Student: The target is the group 4 capsule polysaccharide lipoprotein gfcB (YjbF) from Puniceibacterium.

Target sequence: MVRNALRGLFSPPPKVNLRQTLTPEVLENFNQPLLLVDLPDRGLQAGALLVQQNGLRQIWQTQDGVTLTLESGILTETRGLGGDLMTTDLGRIGAAIRGEINTSARIHRYLNGEDHLEAKAFVCTYAIRPNVPVSTLAGNFNTLRVTEDCVGPEITFQNRYWLDGRGLMRKTRQWVGPNVGYADTELVKE

Starting minibinder: MSREAREIVEAFRLLFEAAGKLPLEEFEEMYRFLRRRYAGNPEFRRRLPEYEADYRRIVRRYRR

Predicted structure:
Amino acid sequence: MVRNALRGLFSPPPKVNLRQTLTPEVLENFNQPLLLVDLPDRGLQAGALLVQQNGLRQIWQTQDGVTLTLESGILTETRGLGGDLMTTDLGRIGAAIRGEINTSARIHRYLNGEDHLEAKAFVCTYAIRPNVPVSTLAGNFNTLRVTEDCVGPEITFQNRYWLDGRGLMRKTRQWVGPNVGYADTELVKE
Amino acid sequence: MSREAREIVEAFRLLFEAAGKLPLEEFEEMYRFLRRRYAGNPEFRRRLPEYEADYRRIVRRYRR
């Protein structure tokens, strides 16, 4: 029964809001880590299961095979979206999120129309706001919100991360790339 | 040193450290972008000769 309900989570009919189908009862009986992913520019929403973890690196996968790779909650790769973030060099972003430095750099790589990698560099600055309440399907959290403002020659984007008292990212908004736009994530089940 | 001045110093340091991870064209475009972005800042203008020297040294390494 639970497995059949979960199939609907990963390939729902158009316009279904997974937040309405992921009731507390469904989540109580769910026994795996679960990440809710929204792609607002594509009108897509899907649940993703944790399929691999090596230290701080996690790979999350949807039913239709899309993957997101997170390093301590920071998006570094996607696959299956068409216009994927192929690789990322994060520089010292971890230190910036911890408040140790105020500026870091990113390099994002995307395939062009000829299947060659194109590198795009960004300089990012950070602002930290403590005591930001966040309501999620996993509960209510008092978070530290990190805003990451990244600028490059062609593109400016802003990421946000909401960290609980353990430093676990409960919610994020992260730029994927020009084709996909933003990915919104919510950790629904640890 | 002001917050913006610290940001400028860090931005150029980070770009120059990233040089080996970028194609030459992207490195040059990013350098021009940062130079334009901070052109109105007096601390940047005071440091510009230093940045130009570092930039030229790095570009020559790419073209070797």

Tutor: Every structure and binding outcome here is computed, and none is measured.

Student: What does I8→V do in the binder's first helix?

Tutor: Predicted binding is weaker, and the design has no reliable placement on the target. I8 makes no steady contact with the target, so the contacts don't explain this. Valine is one carbon smaller and less suited to helices, which may unsettle the binder's own fold. I8 stays.

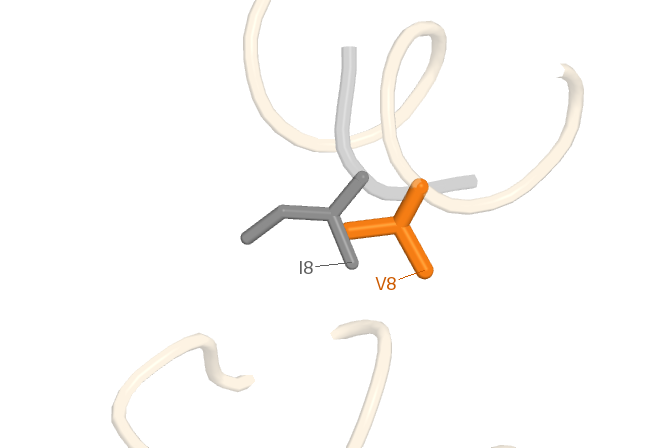
I8→V, with no target residue near enough to draw; close-ups show the old side chain in gray, the new in orange and target residues in blue. Only one of the repeated predictions is pictured each time, with dashes for its possible hydrogen bonds; the discussion ignores those that don't recur across predictions.

Student: What about P23→V, in the loop between the first two helices?

Tutor: This edit is predicted to boost binding. Proline only grazes the target's A119, and valine has no lasting target contact, but the binder's E26 gains a hydrogen bond to the A119 backbone. Removing proline's rigid ring may let the loop settle differently. The working design now carries V23.

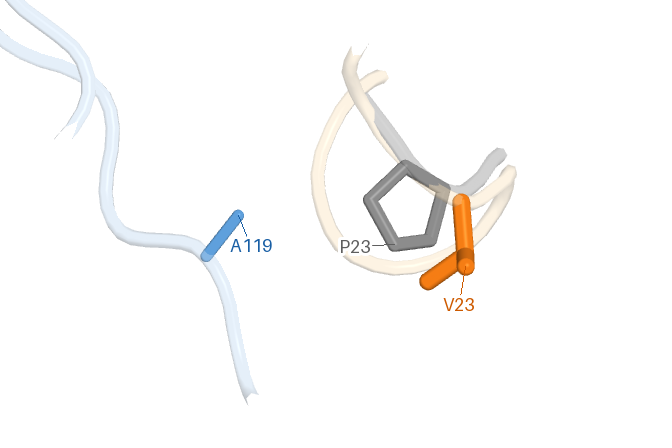
P23→V beside the target's A119.

Student: And K21→L, at the end of the first helix?

Tutor: It is expected to hurt. Lysine rests against the target's D89 and I107, while its backbone hydrogen-bonds to the target's R109. Leucine keeps the I107 contact and the hydrogen bond but loses D89. A long, positive side chain probably suits that acidic neighbor better, and in the starting design the two form a salt bridge. K21 stays.

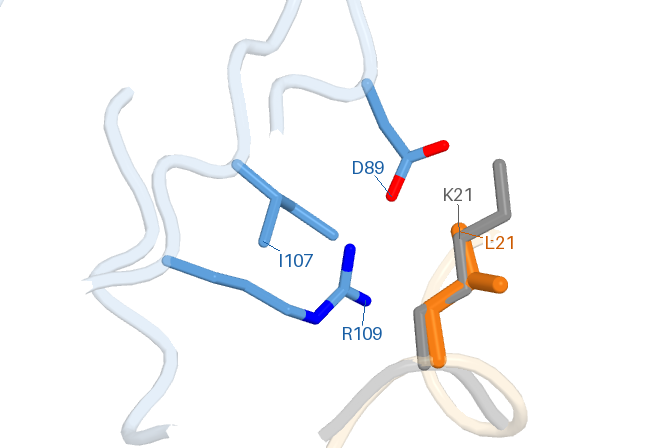
K21→L with the target's D89, I107 and R109.

Student: How does F33→H fare in the second helix?

Tutor: Predicted binding is much weaker. Phenylalanine lies against the target's V151, G152 and P153, a largely nonpolar stretch. With histidine, the binder's position is too uncertain to read new contacts. Its smaller, polar ring may be a poor match for that surface, and the working design keeps F33.

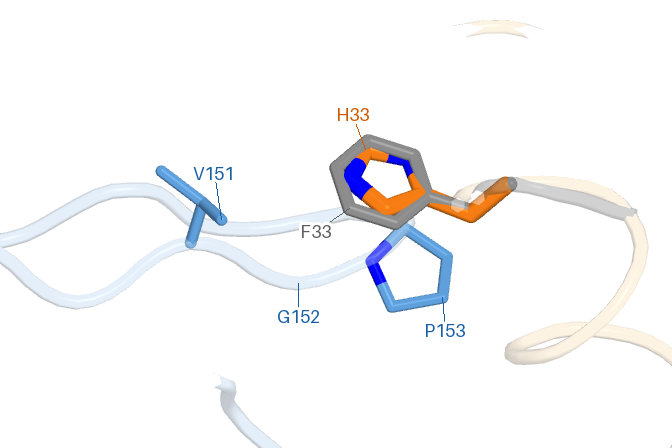
F33→H, laid onto the earlier design's pose, with the target's V151, G152 and P153.

Student: What happens with L22→F in the loop?

Tutor: That is computed to be strongly unfavorable. Leucine fits against I107 and A121 on the target's strands, whereas the phenylalanine design finds no convincing pose. Both side chains are hydrophobic, so the likely trouble is the size and shape of the ring. L22 is retained.

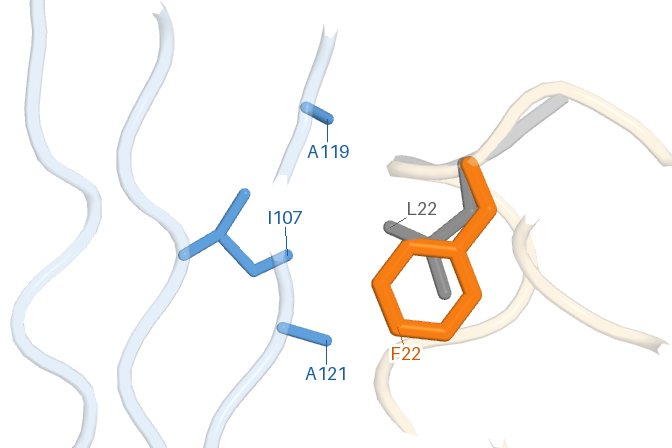
L22→F, laid onto the earlier design's pose, with the target's I107, A119 and A121.

Student: What does F33→M give?

Tutor: It is predicted to diminish binding. Methionine touches the same target residues, V151, G152 and P153, but a flexible chain may cover them less well than a flat ring. Elsewhere, the binder loses the hydrogen bonds from K21 to the target's R109 and from E26 to the target's A119. F33 stays.

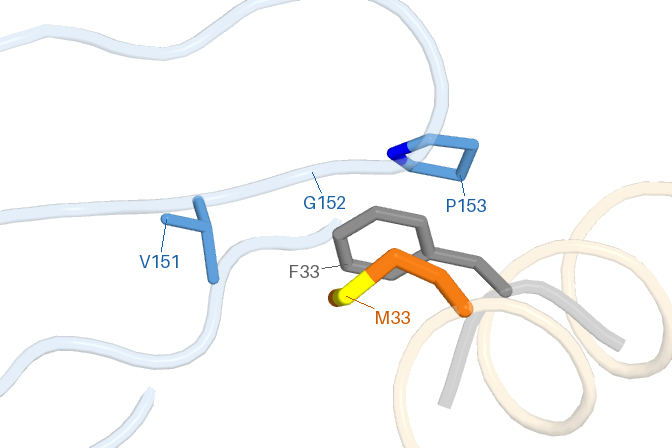
F33→M against the target's V151, G152 and P153.

Student: What about A11→V in the first helix?

Tutor: Predicted binding is far weaker. Alanine's methyl group sits against the target's V123, and with valine no dependable complex emerges. The two extra methyl groups may crowd a close approach between helix and strand. The edit is dropped.

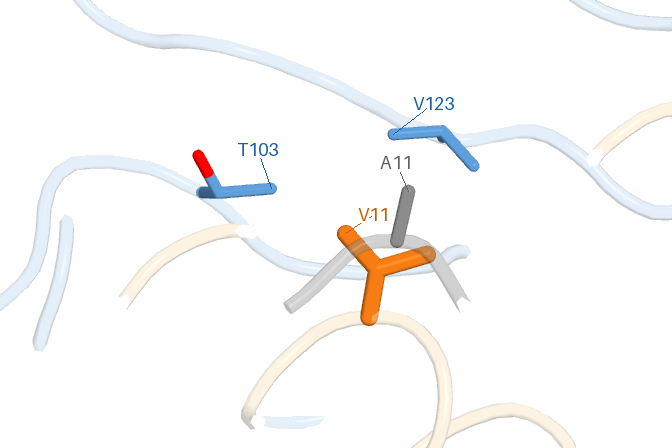
A11→V near the target's T103 and V123.

Student: And A11→M at the same position?

Tutor: This too is expected to hurt badly. The binder again has no trustworthy pose, so I can't say what replaces alanine's contact with the target's V123. Methionine is unbranched and comfortable in helices, which points to bulk as the problem it shares with valine. A11 remains.

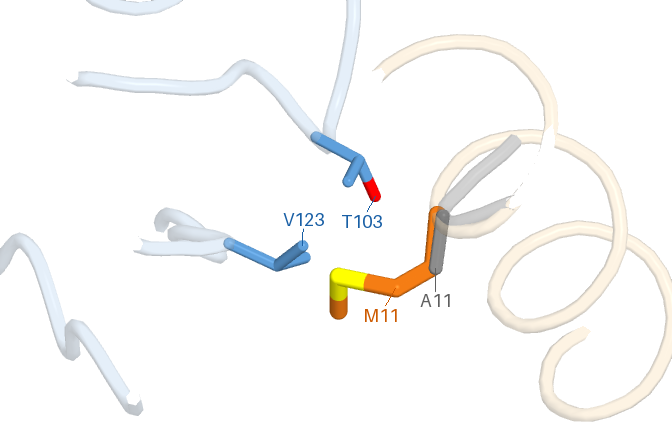
A11→M, laid onto the earlier design's pose, near the target's T103 and V123.

Student: How does L14→A do, one turn along that helix?

Tutor: Predicted binding is much stronger. Leucine touches the target's T103, S104 and A105, while alanine touches only the last two. The binder's E10 gains a hydrogen bond to T103, although A11 loses the target's V123 and E26 loses its hydrogen bond to the target's A119. My inference is that the smaller side chain lets the helix seat better on this strand, which outweighs the lost contacts. A14 joins V23 in the working design.

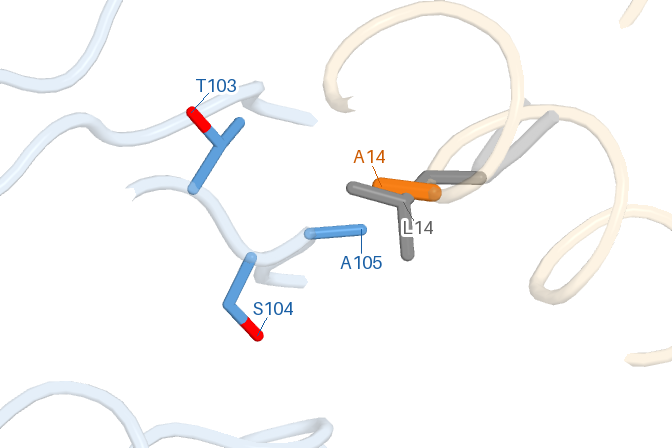
L14→A with the target's T103, S104 and A105.

Student: What is the effect of F33→Y?

Tutor: It is computed to be highly unfavorable. Tyrosine still lies on the target's V151, G152 and P153, and the binder's E26 even regains its hydrogen bond to the target's A119, so the contacts don't account for the result. The added hydroxyl may be awkward to fit or costly to bury. With histidine and methionine, this suggests a preference for a ring that is entirely nonpolar. F33 is kept.

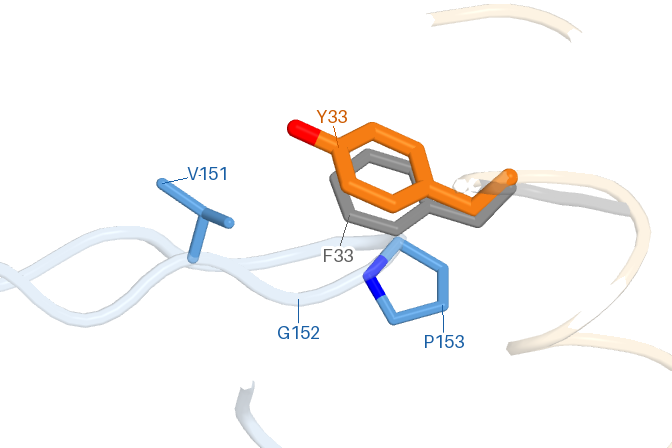
F33→Y against the target's V151, G152 and P153.

Student: What about A18→I, further along the first helix?

Tutor: This edit is expected to help. Alanine hardly reaches the target's A105 and I107, whereas isoleucine packs against both. It seems to fill spare room over a hydrophobic patch, so the same helix face can favor a small residue at 14 and a larger one a turn later. The working design takes I18 alongside A14 and V23.

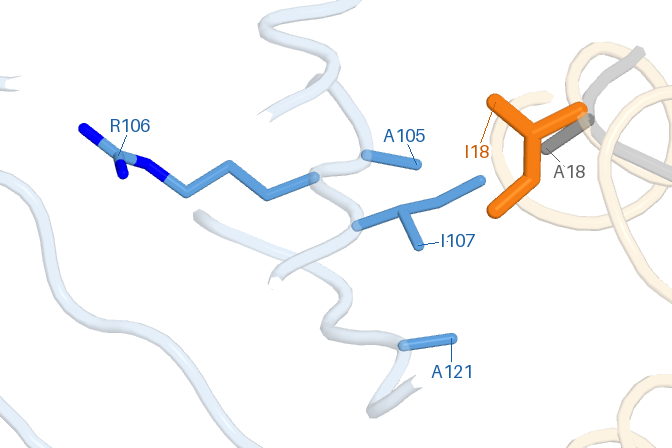
A18→I with the target's A105, R106, I107 and A121.

Student: And E29→K in the second helix?

Tutor: Predicted binding is essentially unchanged. Glutamate leans on the target's P153 and sits near the like charge of the target's E154. Lysine keeps the P153 contact and forms a salt bridge with E154. That looks attractive, but water may screen the charges enough that the pairing matters little. E29 stays.

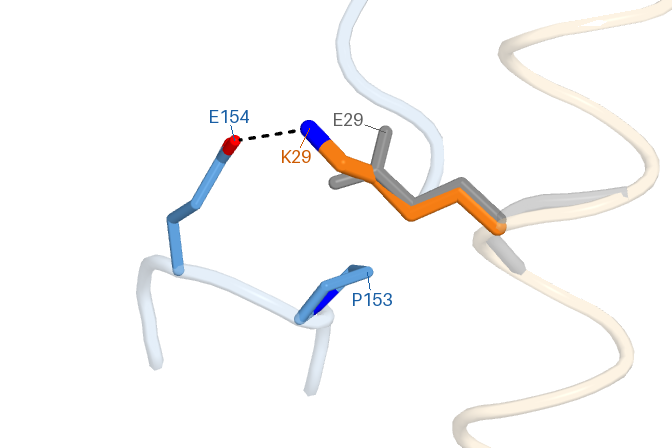
E29→K beside the target's P153 and E154.

Student: What does E10→I do in the first helix?

Tutor: It is predicted to diminish binding sharply. Glutamate both touches the target's T103 and hydrogen-bonds to it. Isoleucine still touches T103, but its side chain cannot make a hydrogen bond. Losing that polar link is a plausible cause, though isoleucine's branched shape may contribute. The working design keeps E10.

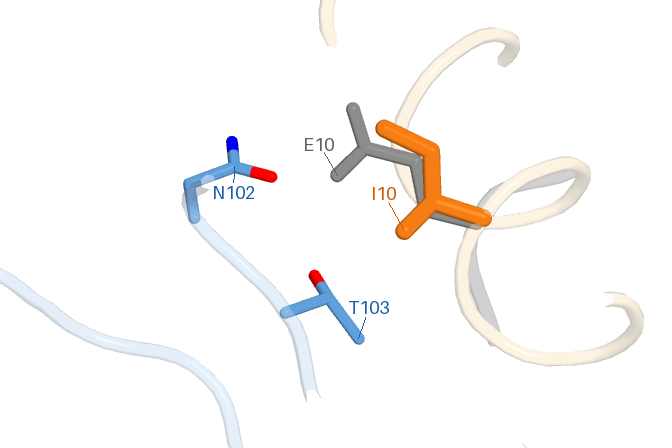
E10→I near the target's N102 and T103.

Student: How about E10→R?

Tutor: The edit is computed to be about neutral. Arginine trades the hydrogen bond with the target's T103 for one with neighboring N102, and rests against both. The binder's M30 also picks up a contact with the target's G152. Since reversing the charge is tolerated, hydrogen bonding seems to matter more here than the sign of the charge. With no clear gain, E10 stays.

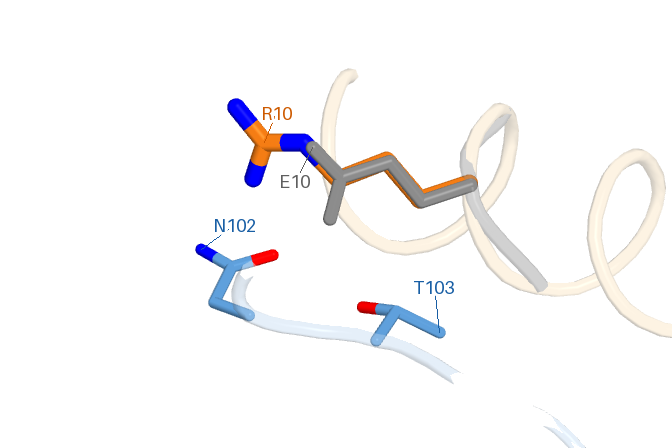
E10→R near the target's N102 and T103.

Student: What comes of E17→W, also in the first helix?

Tutor: Predicted binding is weaker. Glutamate forms a salt bridge with R92 in a target loop. Tryptophan lies against that arginine but offers no opposite charge, and the binder's E26 loses its contact with the target's A119. The ring apparently doesn't make up for the charge pair, so E17 is retained.

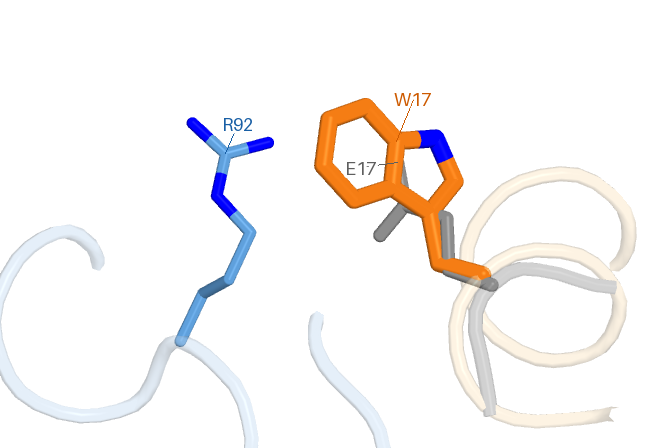
E17→W beside the target's R92.

Student: And E26→L, early in the second helix?

Tutor: That is expected to hurt considerably. Glutamate rests on the target's A119, and the leucine design cannot be placed with confidence. One might expect leucine to suit an alanine neighbor, so the contact alone doesn't explain this. Glutamate's polar end may be useful near the target's backbone, or for the binder's own structure. E26 stays.

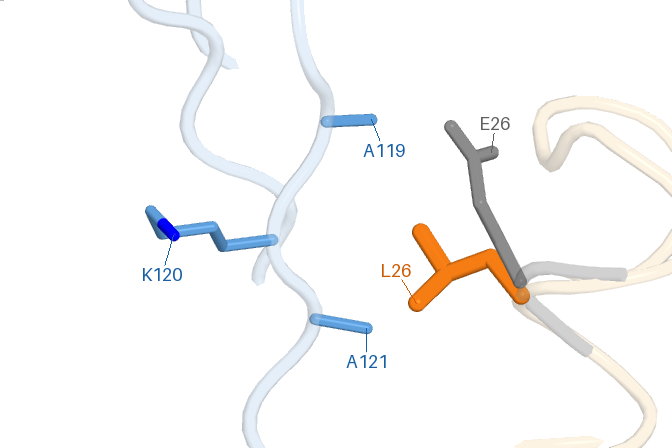
E26→L near the target's A119, K120 and A121.

Student: What does E10→N do?

Tutor: It makes little difference to predicted binding. Asparagine still touches the target's T103, and its hydrogen bond goes to the target's N102 instead. Negative, positive and neutral polar side chains thus fare alike here, while isoleucine fares much worse, which supports the idea that a hydrogen bond is what counts. The working design keeps E10.

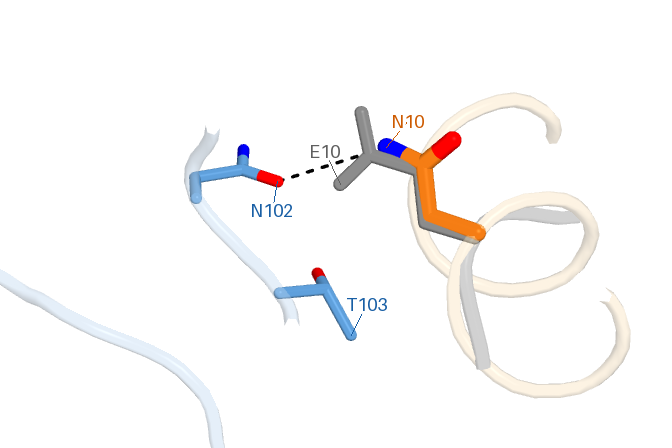
E10→N near the target's N102 and T103.

Student: Which design comes out best overall?

Tutor: The one carrying P23→V, L14→A and A18→I. Its predicted binding is much stronger than the starting design's, and its interface is modelled with confidence.

Final sequence: MSREAREIVEAFRALFEIAGKLVLEEFEEMYRFLRRRYAGNPEFRRRLPEYEADYRRIVRRYRR

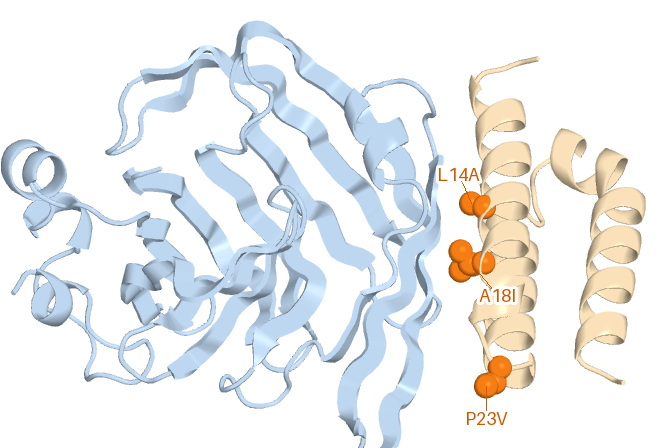
The whole final complex, with the target in pale blue, the binder in pale orange and the side chains that differ from the start as orange spheres.

Student: So what does this target want from a binder?

Tutor: The predictions favor a closely sized, nonpolar fit along its strands. On the binder, that means alanine at 14 over the target's S104 and A105, isoleucine at 18 over A105 and I107, and leucine at 22 against I107 and A121. Phenylalanine is preferred at 33, on the target's V151 to P153. The binder's M30, L34 and R37 extend the interface over the target's A121 to V123, P153 and V151, though no edit tests them.

Around that core, the predictions favor polar partners: a hydrogen-bonding side chain at binder position 10 for the target's N102 or T103, glutamate at 17 for R92, and lysine at 21 for D89. They also favor keeping the binder's I8 and E26 and having valine rather than proline at 23, for less clear reasons, while either charge serves at 29. They disfavor extra bulk at 11, 14 and 22, polar rings or a flexible chain at 33, and hydrophobic replacements at 10, 17, 21 and 26.